Client: What surface of the target does this minibinder cover?

Consultant: A mostly helical patch and its adjoining loops on a bacterial DNA-binding transcriptional regulator of the MarR family. All structures and binding outcomes here come from computation, with no measurement behind them.

Client: The target sequence is: MSTPQEDHEQVLQLAGELRILIGKLRRRLREEAHLGDVSMSQASVLSRLERDGPATASSLARAEGMRPQSMAATVQALTEARMVTGAPDPADGRQTILTLTDSCRAWIAASRAAREDWLARTIETRLAPAEVTELERAVALLNRLAQ

The starting binder is: QKKYNYSPFKVIKFLNDADEVFKANGGTLDEDQAISLVANAPDKYLTKENKEAVIKYLRSVFKKVDTINFKEFVYATHLALKKL

Co-folded model of the target and the binder:
Amino acid sequence: MSTPQEDHEQVLQLAGELRILIGKLRRRLREEAHLGDVSMSQASVLSRLERDGPATASSLARAEGMRPQSMAATVQALTEARMVTGAPDPADGRQTILTLTDSCRAWIAASRAAREDWLARTIETRLAPAEVTELERAVALLNRLAQ
Amino acid sequence: QKKYNYSPFKVIKFLNDADEVFKANGGTLDEDQAISLVANAPDKYLTKENKEAVIKYLRSVFKKVDTINFKEFVYATHLALKKL
Repeated sequence: MSTPQEDHEQVLQLAGELRILIGKLRRRLREEAHLGDVSMSQASVLSRLERDGPATASSLARAEGMRPQSMAATVQALTEARMVTGAPDPADGRQTILTLTDSCRAWIAASRAAREDWLARTIETRLAPAEVTELERAVALLNRLAQ
Repeated sequence: QKKYNYSPFKVIKFLNDADEVFKANGGTLDEDQAISLVANAPDKYLTKENKEAVIKYLRSVFKKVDTINFKEFVYATHLALKKL
């Protein structure tokens, strides 16, 4: 029977290991993304628009921890590349709501589909059926942690 | 680190032009239209090597279907360029 201090130390070690594992998986999935010569800030903006939907430049700047001027330059480059488009915010005409173009959204969706195919095959080839079941339970736990 | 033989920026600019062609044709293209669309892409957006890869892949797709929509065209383009 473990002591409360030993239980806490075990949880601290698990948290550290989980942080490392999540980093490894994220890096591997990013390698499958194939965004090429898109800068890190450009990729982050595109990913956020794809995941979270339309946003203003100011909200993107806050979410990314960027100065407004730096975000404006990033958005301008993406707009010139026809990856992002803007329209006046109906609720506040001083702001522009940014969205992905249909072409960019379709390209990102194609890339995600290819990455998910890779992950599914990796699960099937590296895990036994019982281990897949345990992974499902672990994902449920991880989802509760991410709330 | 994986080497890429294409730029997503340039491919997406081509895809924006392609989307307009799909819209002008009711949302789908047949094989001749889709291949012509890629072959006529400006070289600044798709290199000759990129075009050849995409056209080769499209021909294999059209062995199984008569027409494709824009999303199917984008997916085919992505897969063809990824394998390059």

How do they meet?

Consultant: Binder helices 1 and 4 lie against the target helix bearing S103, W107 and A110. Helix 1 also reaches target A81 through M83, while the loop before it meets target H34 and D37.

Client: What does K82T do in binder helix 4?

Consultant: It scores above the start and becomes the best design so far. Both side chains rest against target H34, but binder Y6 gains a hydrogen bond to that residue's backbone, and binder P8 meets target V38. The shorter, uncharged threonine may let this region settle closer.

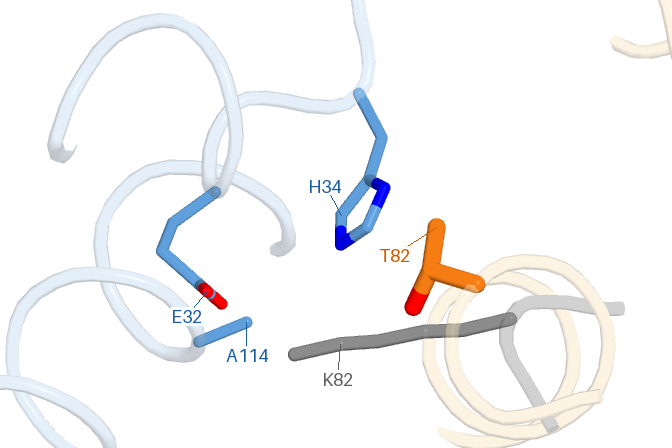
K82T near target E32, H34 and A114, with the old side chain gray, the new one orange and target residues blue. Each close-up shows one of several predicted models, with close polar atoms joined by dashes; the text counts only contacts that most of the models share.

Client: How about Y4K, I12F, K13A and T82S together?

Consultant: That design scores far below the K82T design. Binder K4 has no lasting contact, F12 and S82 keep their predecessors' partners, and A13 trades contact with target A81 for a backbone hydrogen bond to target R82. Binder L15 and N16 lose their backbone bonds to target S103. Perhaps the bulkier F12 displaces helix 1, but no substitution can be blamed alone.

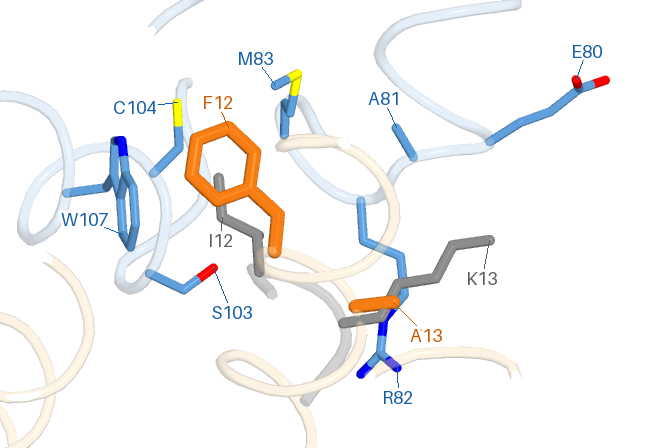
I12F and K13A with target A81, R82, M83, C104 and W107.

Client: And V74L, in helix 4?

Consultant: By the model, it is far less likely to bind. Valine sits against target A106 and W107, whereas the leucine design cannot be placed reliably on the target. I would infer that there is little room for a longer side chain.

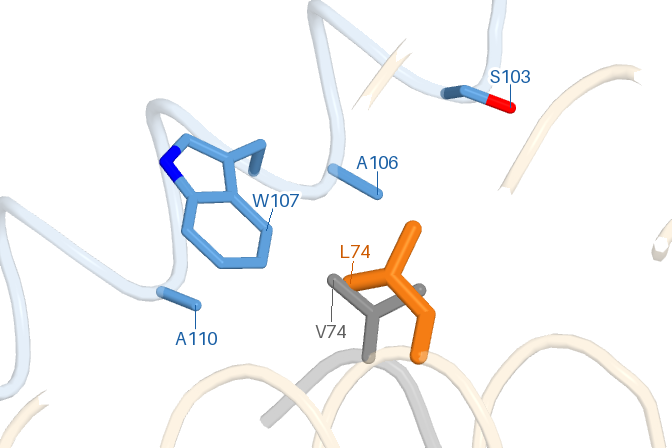
V74L beside target S103, A106, W107 and A110.

Client: Does reversing a charge with E49K matter?

Consultant: It is predicted to be neutral and is not kept. Neither residue makes a lasting target contact from this site in helix 3, which probably explains the indifference.

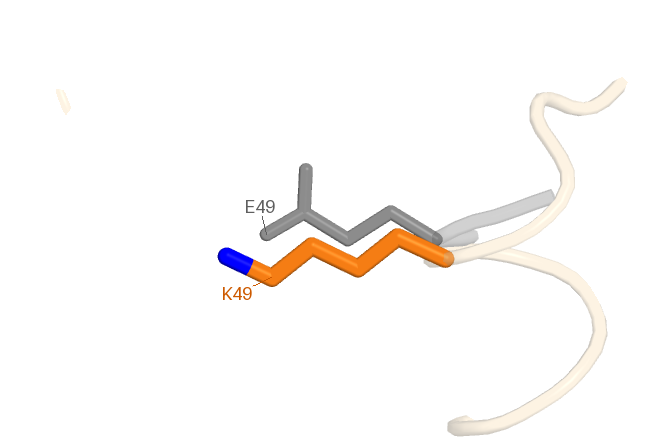
E49K, with no target residue near enough to draw.

Client: What comes of combining Y6R, F9I, V11A and D17A?

Consultant: The set is predicted to be deleterious. Binder R6 lacks the tyrosine's hydrogen bond to the target H34 backbone and its contact with target W107. Binder I9 retains target A81 and M83 but gives up D37 and V38. Binder A11 still meets target W107, while A17 no longer grazes target R82. Reduced packing may outweigh a new salt bridge from binder K23 to target D102, though the individual effects cannot be separated.

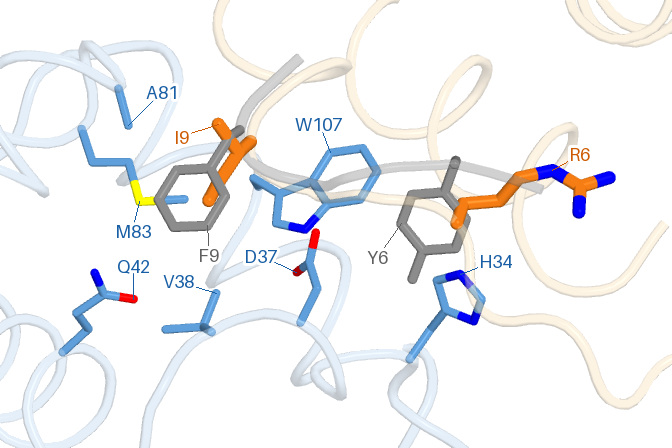
F9I and Y6R among target H34, D37, V38, A81, M83 and W107.

Client: How does H78Y fare in helix 4?

Consultant: It scores about level with the best design so far, so histidine stays. Tyrosine keeps the contacts with target W107, A110 and S111, reaches A114 and hydrogen-bonds to S111. The larger ring seems to fit, but added contacts need not improve predicted binding.

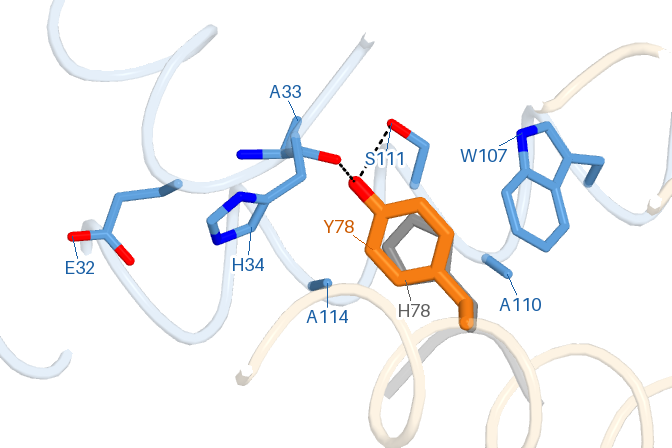
H78Y with target W107, A110, S111 and A114.

Client: And H78D at the same position?

Consultant: That is predicted to be strongly deleterious. Where histidine lay against target W107, A110 and S111, aspartate leaves the model with no dependable binding arrangement. A short carboxylate may be costly to strip of water beside this largely nonpolar surface.

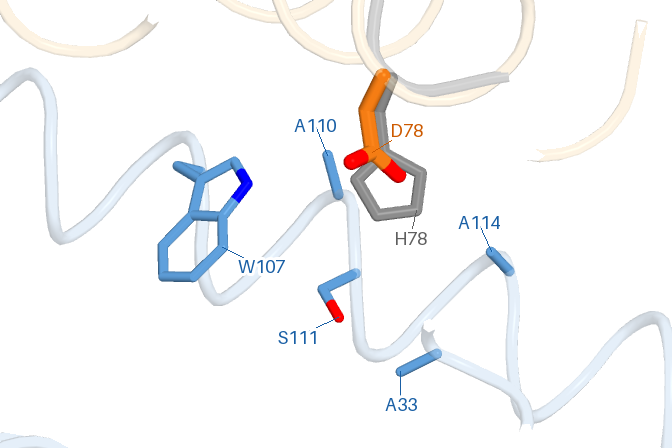
H78D near target W107, A110 and S111.

Client: What about the longer acid, H78E?

Consultant: It scores below the best design so far. Glutamate preserves histidine's contacts and hydrogen-bonds to target S111, but the links from binder Y6 to target H34 and from binder P8 to target V38 disappear. Its length may make the charge easier to accommodate than aspartate's, though neither acid is favored.

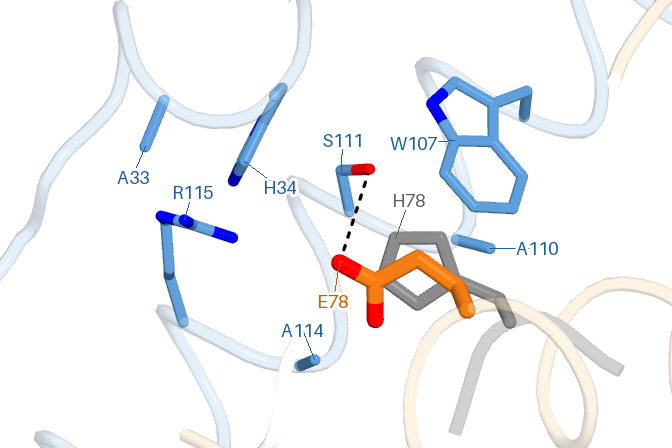
H78E alongside target H34, W107, A110 and S111.

Client: What happens with K13I in helix 1?

Consultant: The design is about as likely to bind, by the model, and lysine stays. Either residue touches target A81, suggesting that this contact needs no positive charge. Binder D17 gains a salt bridge to target R82 without an evident net benefit.

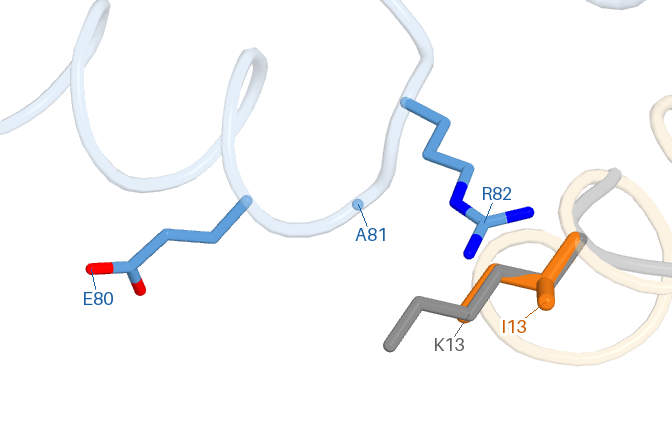
K13I beside target E80, A81 and R82.

Client: How does H78I compare?

Consultant: It is predicted to be neutral and is not carried forward. Isoleucine holds on to target W107 and A110 but not S111. Around target W107, binder P8 comes into contact as Y6 and V11 drop away. Position 78 apparently can do without an aromatic ring.

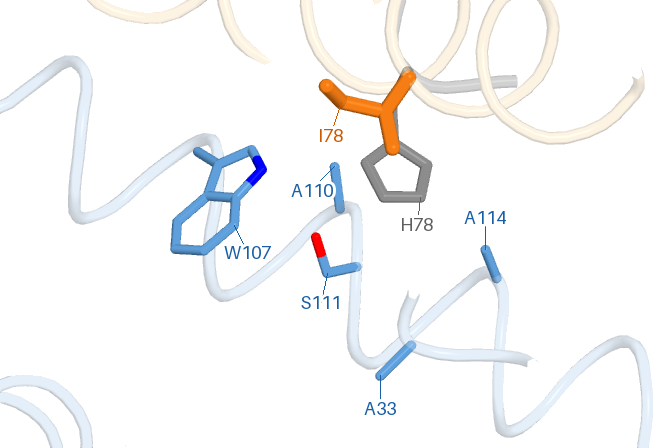
H78I with target W107, A110 and S111.

Client: What does the model make of L15K in helix 1?

Consultant: It scores far below the best design so far. Leucine lies against target W107 and bonds through its backbone to target S103; with lysine, no trustworthy placement emerges. The likely cost is putting a charge where a hydrophobic side chain covered the tryptophan.

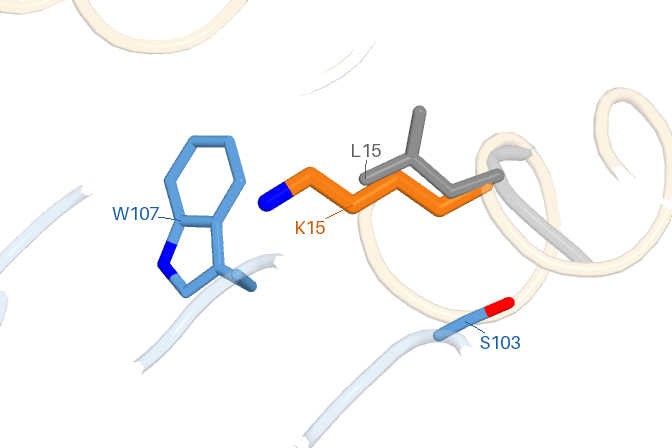
L15K laid onto the earlier design's pose, with target S103 and W107.

Client: And an aromatic side chain at 74, V74F?

Consultant: The prediction is strongly deleterious. Valine's fit against target A106 and W107 gives way to an uncertain docking position. Since leucine and phenylalanine are both hydrophobic, size or shape is the probable constraint.

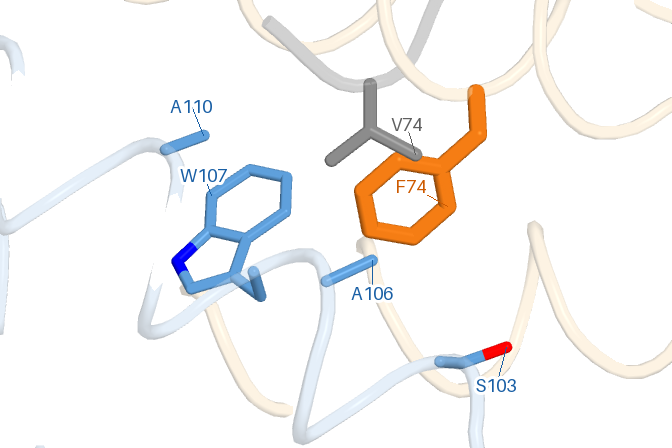
V74F near target S103, A106, W107 and A110.

Client: What is the effect of F9L in helix 1?

Consultant: It scores about the same, so the K82T design remains the best design so far. Leucine keeps target D37 and M83 while losing V38 and A81. The phenyl ring's wider reach seems to add little.

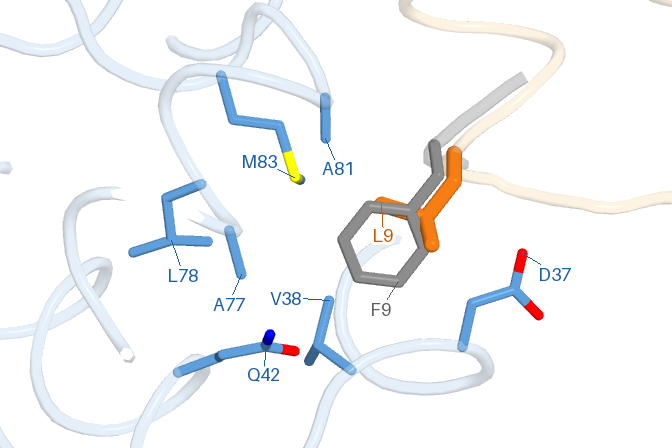
F9L among target D37, V38, A81 and M83.

Client: And D19L, farther along that helix?

Consultant: It is predicted to be beneficial, and it joins K82T in the best design so far. Aspartate sat close to another negative charge, target D102. Leucine only brushes target D102 and S103, so relief of repulsion is a likelier explanation than its own packing. Binder F70 also gains contact with target A106.

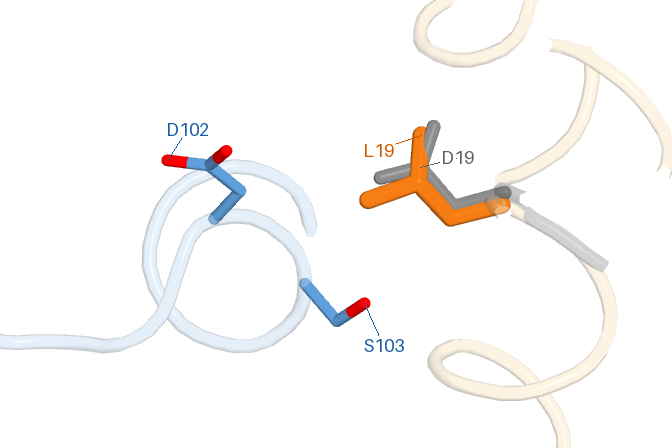
D19L beside target D102 and S103.

Client: What about K3P, F9K, H78N and K83R together?

Consultant: By the model, this design is far more likely to bind, and all four are carried forward. Binder P3 now rests against target R30 and A33, and binder R83 bonds through its backbone to target R30; the lysines they replace had no lasting contacts. The backbones of binder Q1 and T82 also bond to that arginine.

Binder K9 gives up target M83, keeps D37, V38 and A81, and adds hydrogen bonds with D37 and Q42. Lysine can supply both a hydrocarbon stem for packing and a polar tip. Binder N78 stays against target W107 and A110 while its uncharged amide can account for new hydrogen bonds to target H34 and S111. The credit belongs to the group, since none is tested alone.

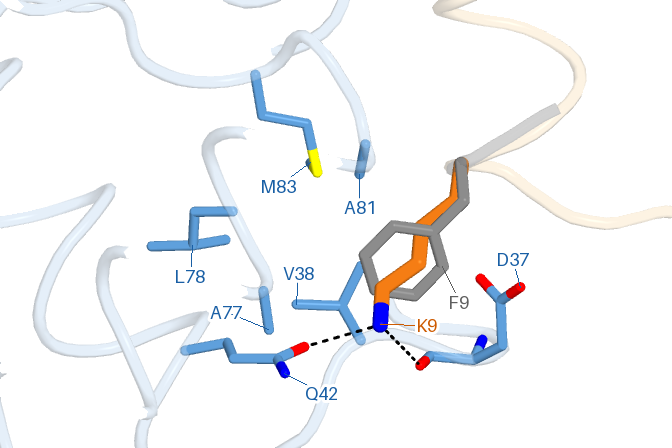
F9K with target D37, V38, Q42, A81 and M83.

Client: How does S7H do, just before helix 1?

Consultant: It scores below the new best design so far. Serine hydrogen-bonds to target D37, which histidine merely skims. Binder P8 shifts its contacts, and binder T82 loses its backbone bond to target R30. A small hydroxyl probably suits this spacing better than a ring.

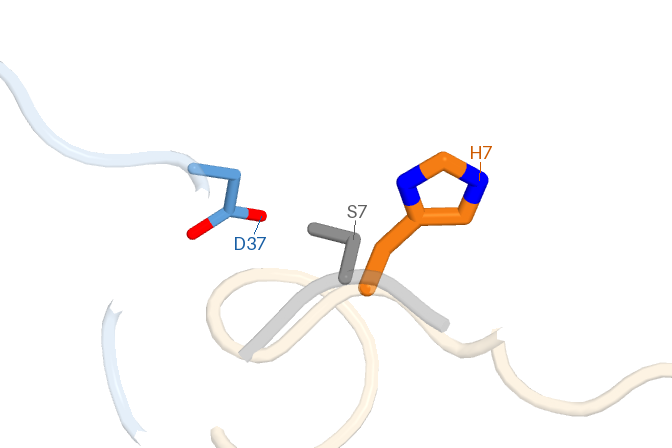
S7H next to target D37.

Client: And L19F?

Consultant: It is predicted to be deleterious, so leucine stays. Phenylalanine presses against target D102, which leucine only grazed. The contacts do not settle why, although a bulky ring could shield that carboxylate from water without offering it a good partner.

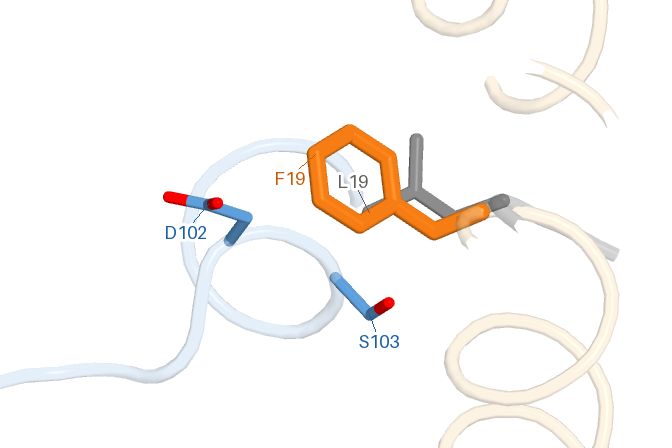
L19F near target D102 and S103.

Client: What follows from N78S?

Consultant: The design scores far below the best design so far. Serine keeps target W107 and the hydrogen bond to S111, but loses A110 and the bond to H34. Binder Q1 and P3 also let go of target R30. Serine may be too short to bridge the two target segments as asparagine does.

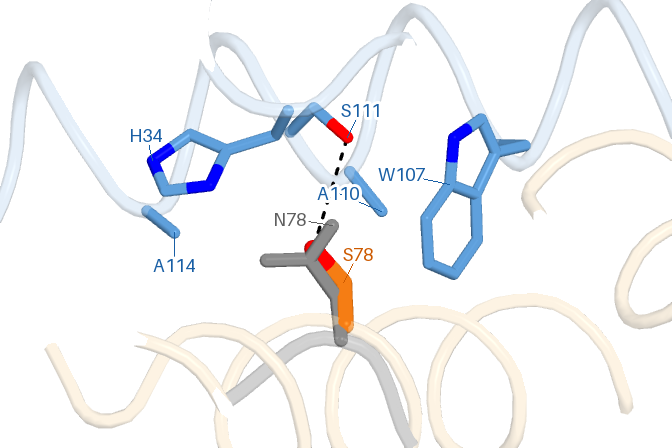
N78S with target H34, W107, A110 and S111.

Client: How does T82E turn out?

Consultant: It is less likely to bind, by the model. Glutamate forms salt bridges with target R30 and R115 but loses threonine's contact with target H34. Binder Q1 also loses its bond to target R30, and binder P3 leaves target A33. The new charge pairs may not repay that disturbance.

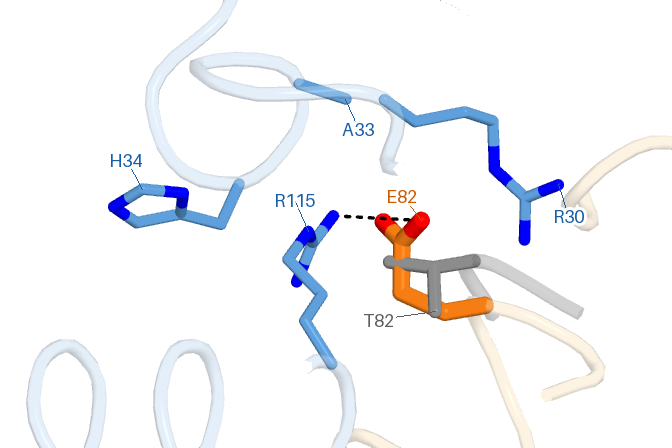
T82E among target R30, A33, H34 and R115.

Client: Which design is best overall?

Consultant: The one carrying K3P, F9K, D19L, H78N, K82T and K83R. It scores far above the start, and its interface is predicted with confidence.

Its sequence is: QKPYNYSPKKVIKFLNDALEVFKANGGTLDEDQAISLVANAPDKYLTKENKEAVIKYLRSVFKKVDTINFKEFVYATNLALTRL

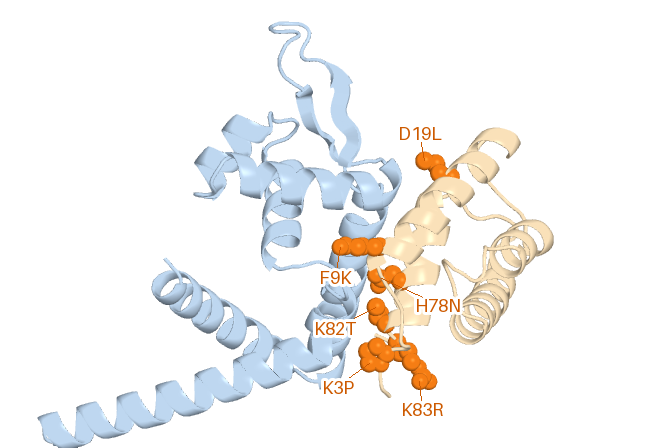
The whole final complex, with the target pale blue, the binder pale orange and side chains that differ from the start as orange spheres.

Client: So what does this target want from a binder?

Consultant: The predictions favor a hydrophobic center around target W107, supplied by binder V11, I12, L15 and V74, with a nonpolar side chain at 15 and a compact one at 74. Around it they favor well-spaced hydrogen bonds: binder S7 to target D37, and binder N78 to target H34 and S111. Binder K9, reaching target D37 and Q42, and P3 and R83, beside target R30, belong to the best combination, though their separate worth is unknown. Threonine is preferred at binder position 82, and leucine at 19, facing target D102.

They disfavor enlarging binder position 74, placing lysine at 15 or histidine at 7, using an acid or serine at 78, putting lysine or glutamate at 82, and setting aspartate or phenylalanine at 19. Extra contacts alone, even salt bridges, are a poor guide to predicted binding here.